The target is a bacterial protein containing a nucleotidyltransferase domain, and the sequence used here may cover only one domain of it. The site is a largely helical surface, bordered by strands and loops, that mixes hydrophobic and charged side chains.

Target sequence: MNIDELKKRLQPVFKKHNIEKVILFGSFARGEASRRSDIDLILVQNTKLRFLDRYDDVLPSFSRALPEWDVDLLIYTPAELKKISNRHFIRQALKEGKVLYESQ

The binder is a nanobody, which starts from this sequence: QVQLVESGGGLVQAGGSLRLSCAASESLSNIYRVGWFRQAPGPEREFVATIRISSGDTYYRNSVKGRFTISRDNAKNTVYLQMNNMKPEDTAVYYCAAELSSDENPSSGEAYWGQGTQVTVSS

Structure prediction before any mutation:
């Protein structure tokens, strides 16, 4: 699985679930992934769903698009991401990650 | 407001089983949804499983499907995570999180979280 293939397989998921931005981080972003690596994603979802409902909203679509992979999702609204953008982990993910998708 | 207490963590050999409990200070009838998350060294808490209390509908991350089962016991105001065929990569502090039926659109900082329980899987 390379990044271009990952983008292609996930495009329908991003559109269906009003995903505004997606950042790939971790071993896939560094080019160090093995067959057993998780795919680490920050999802910025424009949604009114409750925090926990976001996971059951998106996980079935990810499972269908990437049935052979485990995904590690961090799901924030745009407002939530702004509030936490100065936290060390988020700064590091934004600095070292690769933007897979960003809507207008 | 609800208080959540996790228990049942500990040391287990690879291939073994543990059952985690998330005891709620309120009736589960007042709880909309419970989720289990875990935190290994490194990133923020990662999603494991969730259950919608009224319907019993469940969702799991791929790597735990078929091995972990989230369930509820309304009489005991408790949500469980049964973890079977455990692997070293399941090692983490496990947290439960709850959203009350009365809450509107809680963020992750507005969900109610337990204190966590350590799970260690040795090879």
């Amino acid at each position: 699985m390379n990044i271009d293939e990952l983008k292609k397989r996930l495009q329908p998921v991003f559109k269906k679930h009003n995903i505004e931005k997606v950042i790939l981080f971790g071993s896939f972003a560094r080019g160090e992934a093995s067959r057993r690596s998780d795919i680490d994603l920050i999802l910025v979802q424009n949604t009114k769903l409750r925090f926990l409902d976001r996971y059951d909203d998106v996980l079935p679509s990810f499972s269908r698009a990437l049935p052979e992979w485990d995904v590690d999702l961090l799901i924030y609204t745009p407002a939530e991401l702004k509030k936490i953008s100065n936290r060390h982990f988020i700064r590091q993910a934004l600095k070292e990650g690769k933007v897979l998708y960003e809507s207008q | 407001q609800v208080q959540l207490v996790e228990s049942g963590g500990g040391l287990v050999q690879a291939g073994g089983s543990l059952r985690l409990s998330c005891a709620a200070s309120e009736s589960l009838s007042n709880i909309y949804r419970v989720g289990w998350f875990r935190q290994a060294p490194g990133p923020e808490r990662e999603f494991v499983a969730t259950i919608r209390i009224s319907s019993g509908d469940t969702y799991y991350r791929n790597s735990v499907k078929g091995r972990f089962t989230i369930s509820r016991d309304n009489a005991k105001n408790t949500v469980y995570l049964q973890m079977n065929n455990m692997k070293p990569e399941d090692t983490a502090v496990y947290y439960c999180a709850a959203e009350l039926s009365s809450d509107e659109n809680p963020s992750s900082g507005e969900a109610y979280w337990g204190q966590g329980t350590q799970v260690t899987v040795s090879s």

Residues are numbered sequentially along each chain, without an antibody numbering scheme. All structures and binding changes described here are computed predictions, not experimental observations. Each candidate is compared with the parent sequence, meaning the best design up to that point.

S101R/D103R, when placed in the starting nanobody, shifts predicted binding very unfavorably. In the parent sequence, both CDR3 residues hydrogen bond through their backbones to target Arg50, whereas the candidate cannot be placed reliably on the target. Added positive charge near that arginine may be responsible, though neither change is tested alone.

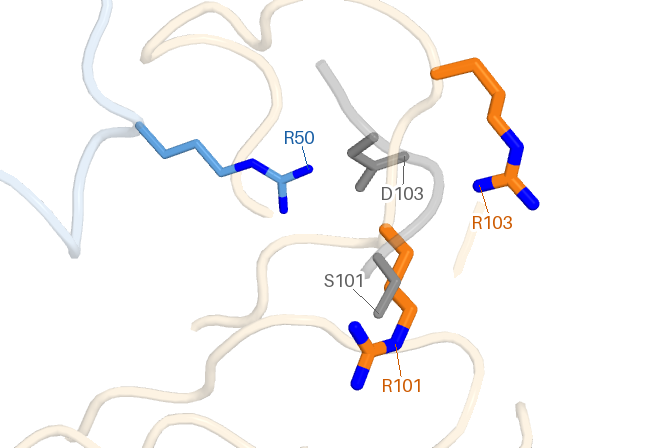
S101R/D103R near target Arg50, with old side chains in gray, new ones in orange and target residues in blue, as in all the close-ups. Each close-up shows one of several predicted models, with close polar atoms joined by dashes; the text goes by what most predictions agree on, which may be fewer bonds.

Predicted affinity following Y59F/G109E increases, and this candidate becomes the parent sequence. In CDR2, Phe59 still rests against target Asp56 but gives up the tyrosine's contact with target Pro60. In CDR3, Gly109 has no lasting contact, while Glu109 forms a salt bridge with target Arg87. That charge pair is a plausible source of the gain, although the changes are not separated.

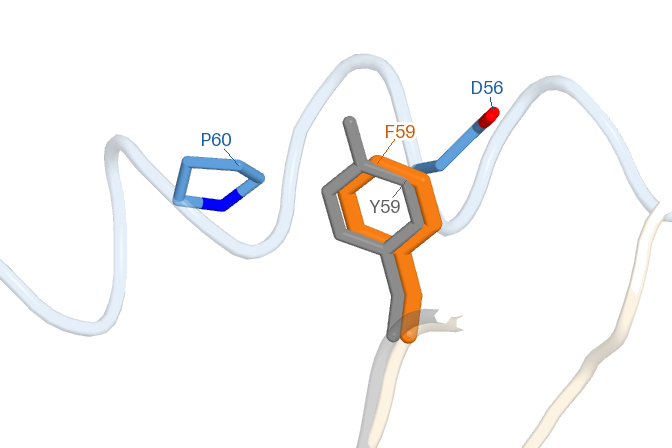
Y59F with target Asp56 and Pro60.

Introduced into this binder, R33Y/S108I is a large predicted setback. Arg33 in CDR1 forms salt bridges with target Asp53 and Asp56, which Tyr33 replaces with hydrogen bonds, and the neighboring binder Tyr32 loses its hold on Asp53. Ile108 in CDR3 lies against target Phe51, as the serine does. The new ring may disturb CDR1, but the isoleucine could share the blame.

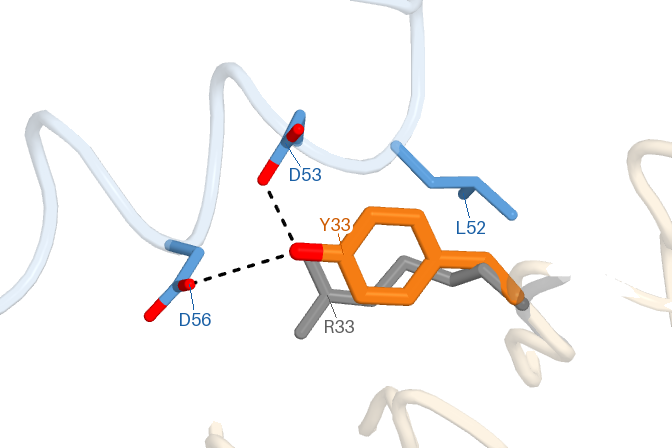
R33Y with target Leu52, Asp53 and Asp56.

What F59N does to modelled binding is strengthen it, and the change is carried forward. Phe59 only leans on target Asp56, whereas Asn59 hydrogen bonds to it. An amide likely suits this carboxylate better than a nonpolar ring does. Farther away, binder Asn105 gains a hydrogen bond to the backbone of target Lys48.

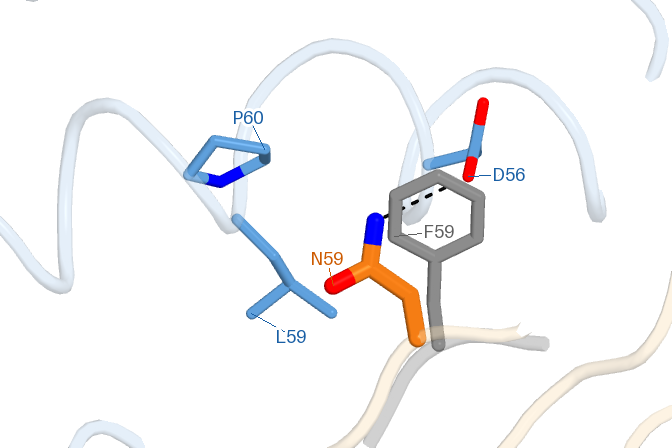
F59N with target Asp56, Leu59 and Pro60.

Y32F/T50S, when placed in the parent sequence, shifts computed binding unfavorably. Phe32 in CDR1 keeps the packing against target Arg50 and Asp53 but lacks the hydroxyl that bonds to Asp53. Ser50 in CDR2 gains a hydrogen bond to target Asp56, where the threonine has no consistent contact, while binder Asn105 loses its bond to target Lys48. The missing hydroxyl is a reasonable suspect.

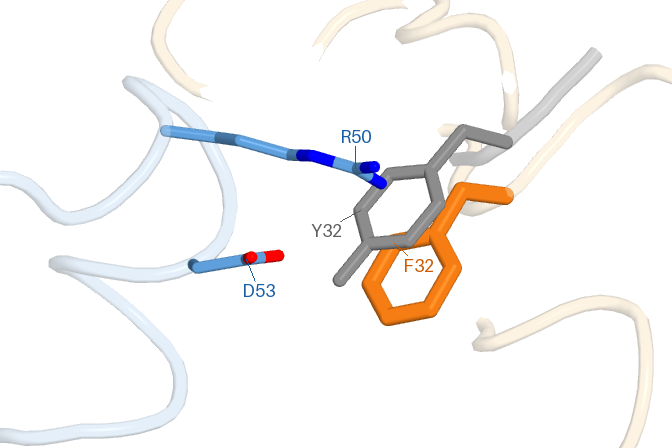
Y32F with target Arg50 and Asp53.

Predicted affinity following N59K/S108T is roughly maintained, and the parent sequence stays. Lys59 trades the asparagine's hydrogen bond to target Asp56 for a salt bridge and also touches target Pro60. Thr108 keeps the serine's contact with target Phe51. A full positive charge at position 59 offers no evident advantage in this pairing.

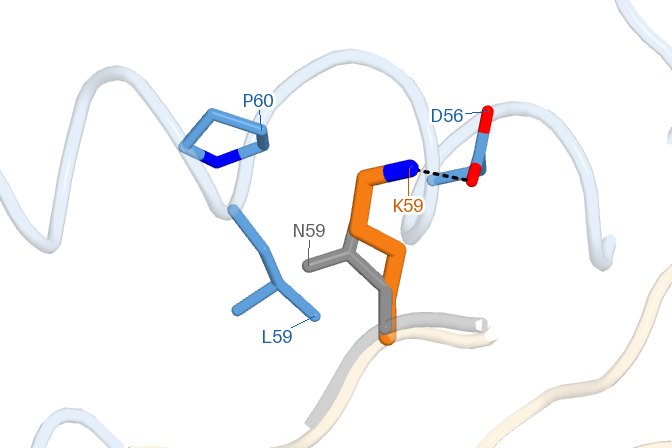
N59K with target Asp56, Leu59 and Pro60.

Introduced into this binder, R33A/S108E is a predicted improvement and gives the new parent sequence. Ala33 gives up the arginine's salt bridges to target Asp53 and Asp56 and only grazes target Leu52. CDR2 appears to compensate: binder Arg52 now pairs with Asp53, and binder Thr50 packs against Leu52 and hydrogen bonds to Asp56. Meanwhile, Glu108 retains the contact with target Phe51 and adds a salt bridge to target Arg87. Either change, or both, could account for the gain.

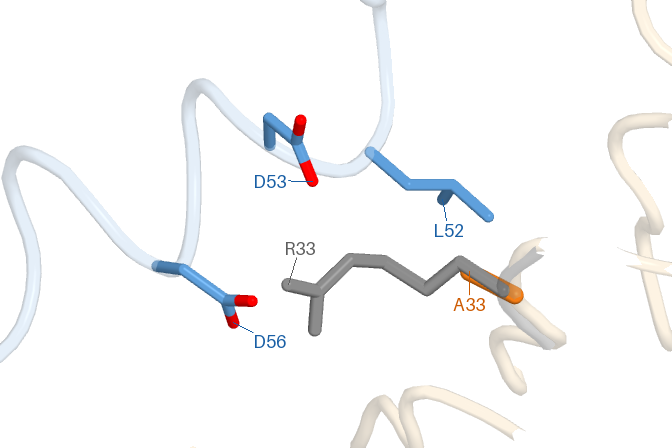
R33A with target Leu52, Asp53 and Asp56.

What E99H does to predicted binding is weaken it. Glu99 in CDR3 forms a salt bridge with target Arg50 and hydrogen bonds to the backbones of target Phe51 and Leu52. His99 touches these residues but keeps only the Leu52 bond, and binder Leu100 loses its backbone bond to Arg50. A carboxylate seems better suited to accepting bonds from backbone NH groups while pairing with an arginine.

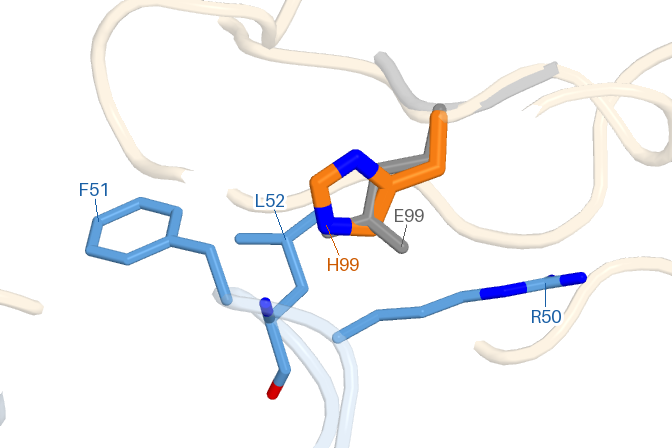
E99H with target Arg50, Phe51 and Leu52.

D103G/S107G, when placed in the parent sequence, moves modelled binding in an unfavorable direction. Gly103 preserves the backbone bond to target Arg50, but Gly107 only brushes target Glu80, against which the serine packs. The salt bridges from binder Glu99 to Arg50 and from binder Glu108 to target Arg87 also disappear. The glycines may leave CDR3 too flexible to hold these pairs in place.

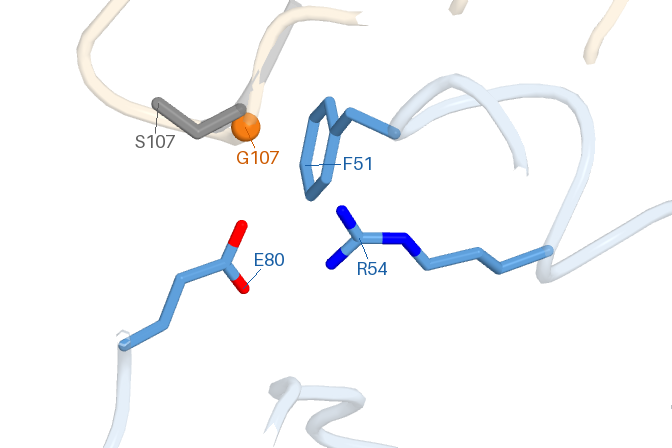
S107G with target Phe51, Arg54 and Glu80.

Affinity following Y32H/P106R is expected to stay about level, so neither change is kept. His32 reproduces the tyrosine's packing and its hydrogen bond to target Asp53. Arg106 in CDR3 loses the proline's packing against target Arg50, but retains the backbone-to-backbone bond with target Phe51 and adds a backbone bond to target Arg54. Preserving the original hydrogen bonds at these positions may be why the pair is tolerated.

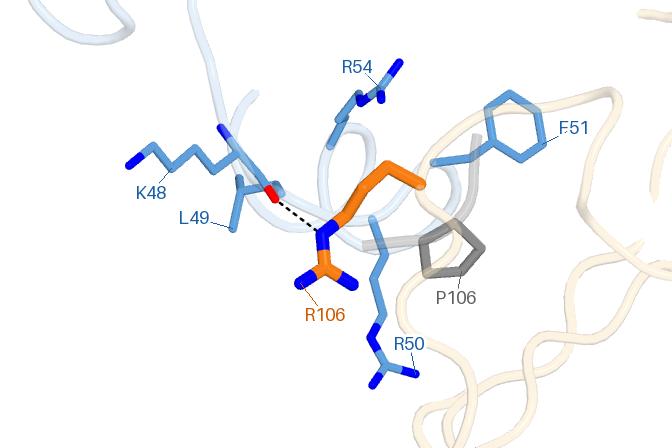
P106R with target Arg50, Phe51, Arg54 and nearby residues.

Introduced on its own, P106W is a setback for predicted binding. Trp106 packs against target Arg50 and bonds through its backbone to target Arg54, but the backbone pairing with target Phe51 is gone, as is binder Glu99's salt bridge to Arg50. Since Arg106 keeps the Phe51 bond, the trouble may lie in how the indole displaces the loop, more than in the loss of proline.

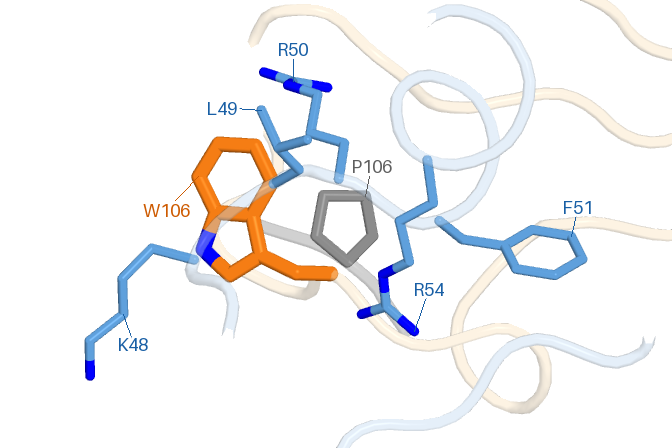
P106W with target Arg50, Phe51, Arg54 and nearby residues.

What G35L does to computed binding is weaken it severely. Gly35 in CDR1 makes only glancing contact with target Leu52, and with leucine there no dependable binding arrangement emerges. The glycine probably leaves room that Leu52 or neighboring binder side chains need.

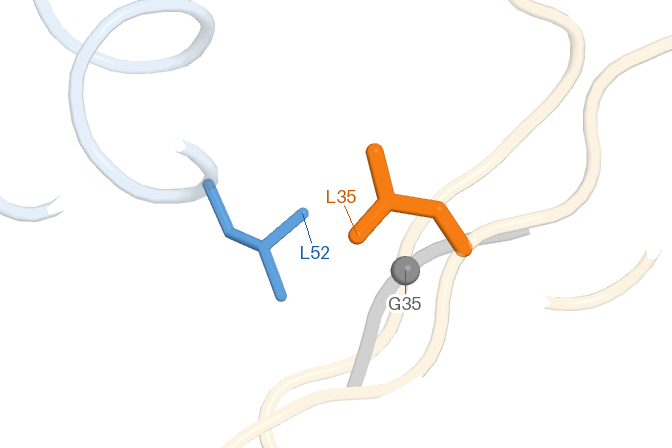
G35L with target Leu52.

Y32F/D103T, when placed in the parent sequence, shifts predicted binding sharply for the worse. Phe32 again lacks the hydrogen bond to target Asp53, while Thr103 keeps the backbone bond to target Arg50. Binder Asn59 also lets go of target Asp56, and binder Glu108 of target Arg87. Both Phe32 candidates fare poorly, which hints that a hydrogen-bonding group matters here, though each carries another change.

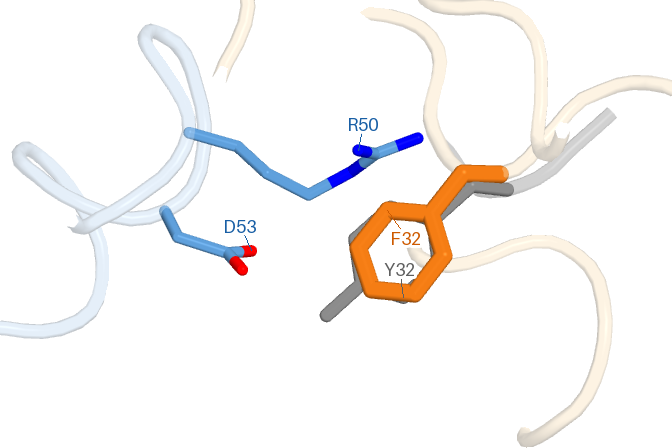
Y32F with target Arg50 and Asp53.

Predicted affinity following S101M is essentially maintained, and the serine stays. Met101 makes the same backbone hydrogen bond to target Arg50, so the contact apparently does not require serine's side chain. A framework hydrogen bond from binder Lys65 to target Ser63 drops out without evident cost.

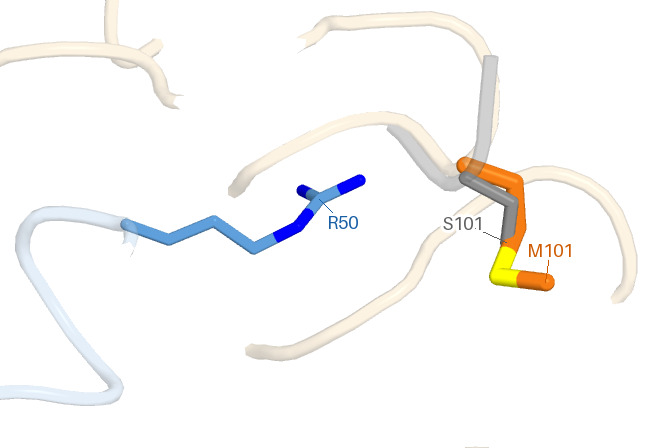
S101M with target Arg50.

Introduced together, G35L/E99Y is a major setback for modelled binding. No credible complex is obtained. Tyr99 removes the carboxylate that engages target Arg50 and the backbone of target Phe51 and Leu52, but G35L alone is already this disruptive, so the tyrosine's own effect cannot be judged.

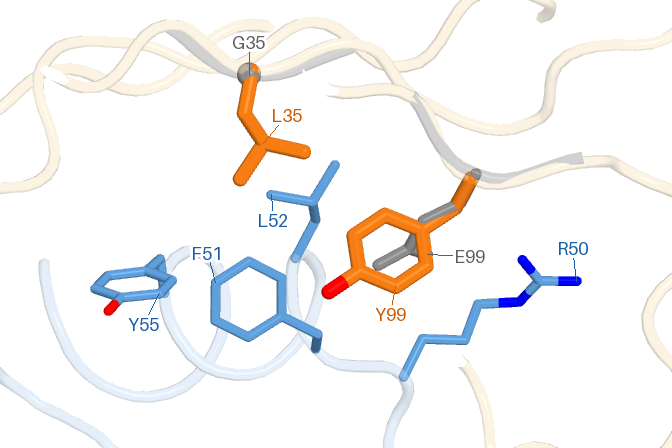
G35L/E99Y laid onto the parent sequence's pose, with target Arg50, Phe51, Leu52 and Tyr55.

What R52Y/N59V does to predicted binding is leave it much as it is, and the pair is not adopted. Binder Arg52 forms salt bridges with target Asp53 and Asp56, whereas Tyr52 hydrogen bonds to the former and packs against the latter. Val59 touches Asp56 but loses the asparagine's bonds to it and to the backbone of target Tyr55. The contacts do not explain why these losses cost so little, and they caution against treating a polar residue 59 as essential.

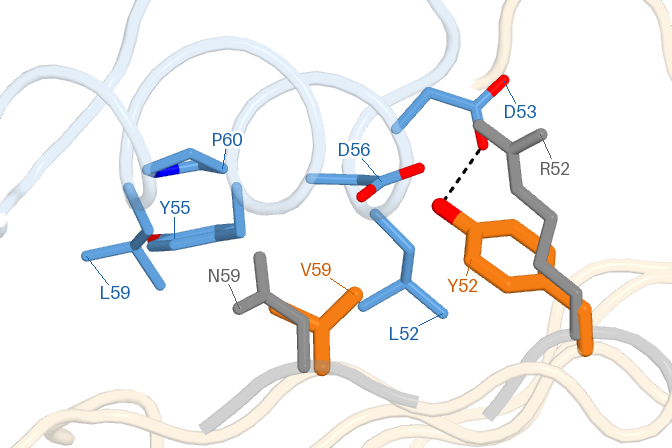
R52Y/N59V with target Asp53, Tyr55, Asp56 and nearby residues.

E104R, when placed in the parent sequence, leaves computed binding about where it was and is not retained. Neither side chain at this CDR3 position has a sustained target contact, which probably explains why reversing the charge matters so little.

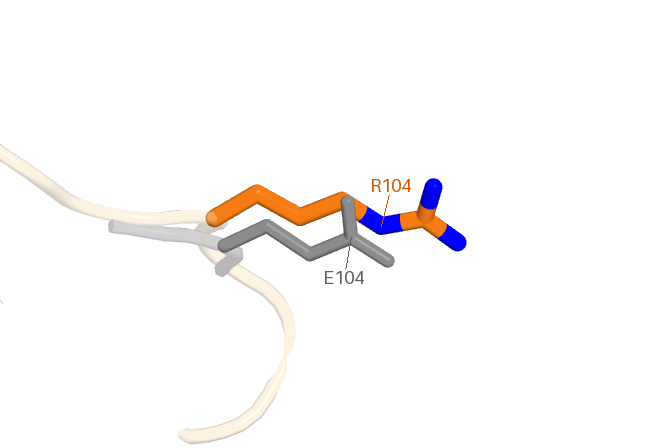
E104R, with no target residue close enough to be drawn.

Predicted affinity following E99W/P106S decreases steeply. The candidate has no trustworthy placement on the target, so its contacts cannot be read. Both changed positions normally engage target Arg50 and the backbone of target Phe51. Replacing the glutamate with a bulky indole is a likely cause, consistent with E99H, but Ser106 may contribute.

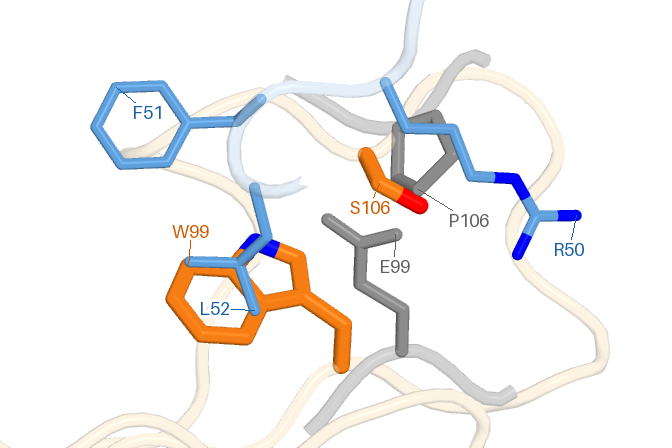
E99W/P106S with target Arg50, Phe51 and Leu52.

The best design overall is the parent sequence established by R33A/S108E, which differs from the start by R33A/Y59N/S108E/G109E. Its interface is modelled with confidence, and it is predicted to bind far better than the starting nanobody.

Final sequence: QVQLVESGGGLVQAGGSLRLSCAASESLSNIYAVGWFRQAPGPEREFVATIRISSGDTNYRNSVKGRFTISRDNAKNTVYLQMNNMKPEDTAVYYCAAELSSDENPSEEEAYWGQGTQVTVSS

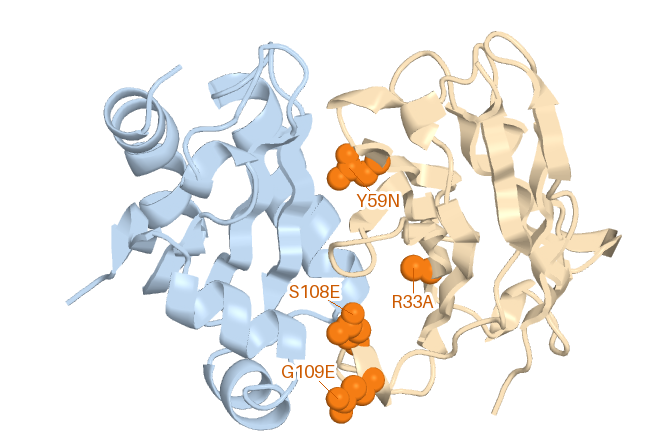
The final complex, with the target in pale blue, the binder in pale orange and side chains that differ from the start as orange spheres.

For this target, the predictions favor a CDR3 that closely follows target Arg50, Phe51 and Leu52. That means glutamate at binder position 99, backbone bonds from positions 100, 101 and 103, and a residue 106 that preserves the backbone pairing with Phe51. They also favor glutamates at binder positions 108 and 109, facing target Arg87 and, for Glu109, Lys83, although each was introduced alongside another change.

Target Asp53 and Asp56 are well served in the models by a hydrogen-bonding ring at binder position 32 and by binder Thr50, Arg52 and Asn59, with a small residue at 33. Positions 52 and 59 allow some latitude, as do 101 and 104.

The framework supplies much of the remaining modelled interface. Binder Phe37, Phe47 and Trp113 cover the hydrophobic patch of target Phe51, Leu52, Tyr55 and Leu59, while binder Arg61 pairs with target Asp38, Asp70 and Asp72. These binder positions are not varied, so their importance is inferred from contacts alone.

The predictions argue most directly against leucine in place of binder Gly35, histidine at 99 and tryptophan at 106. On the weaker evidence of paired changes, they also disfavor larger aromatics at 99, phenylalanine at 32, tyrosine at 33 with isoleucine at 108, arginines at both 101 and 103, and glycines at both 103 and 107.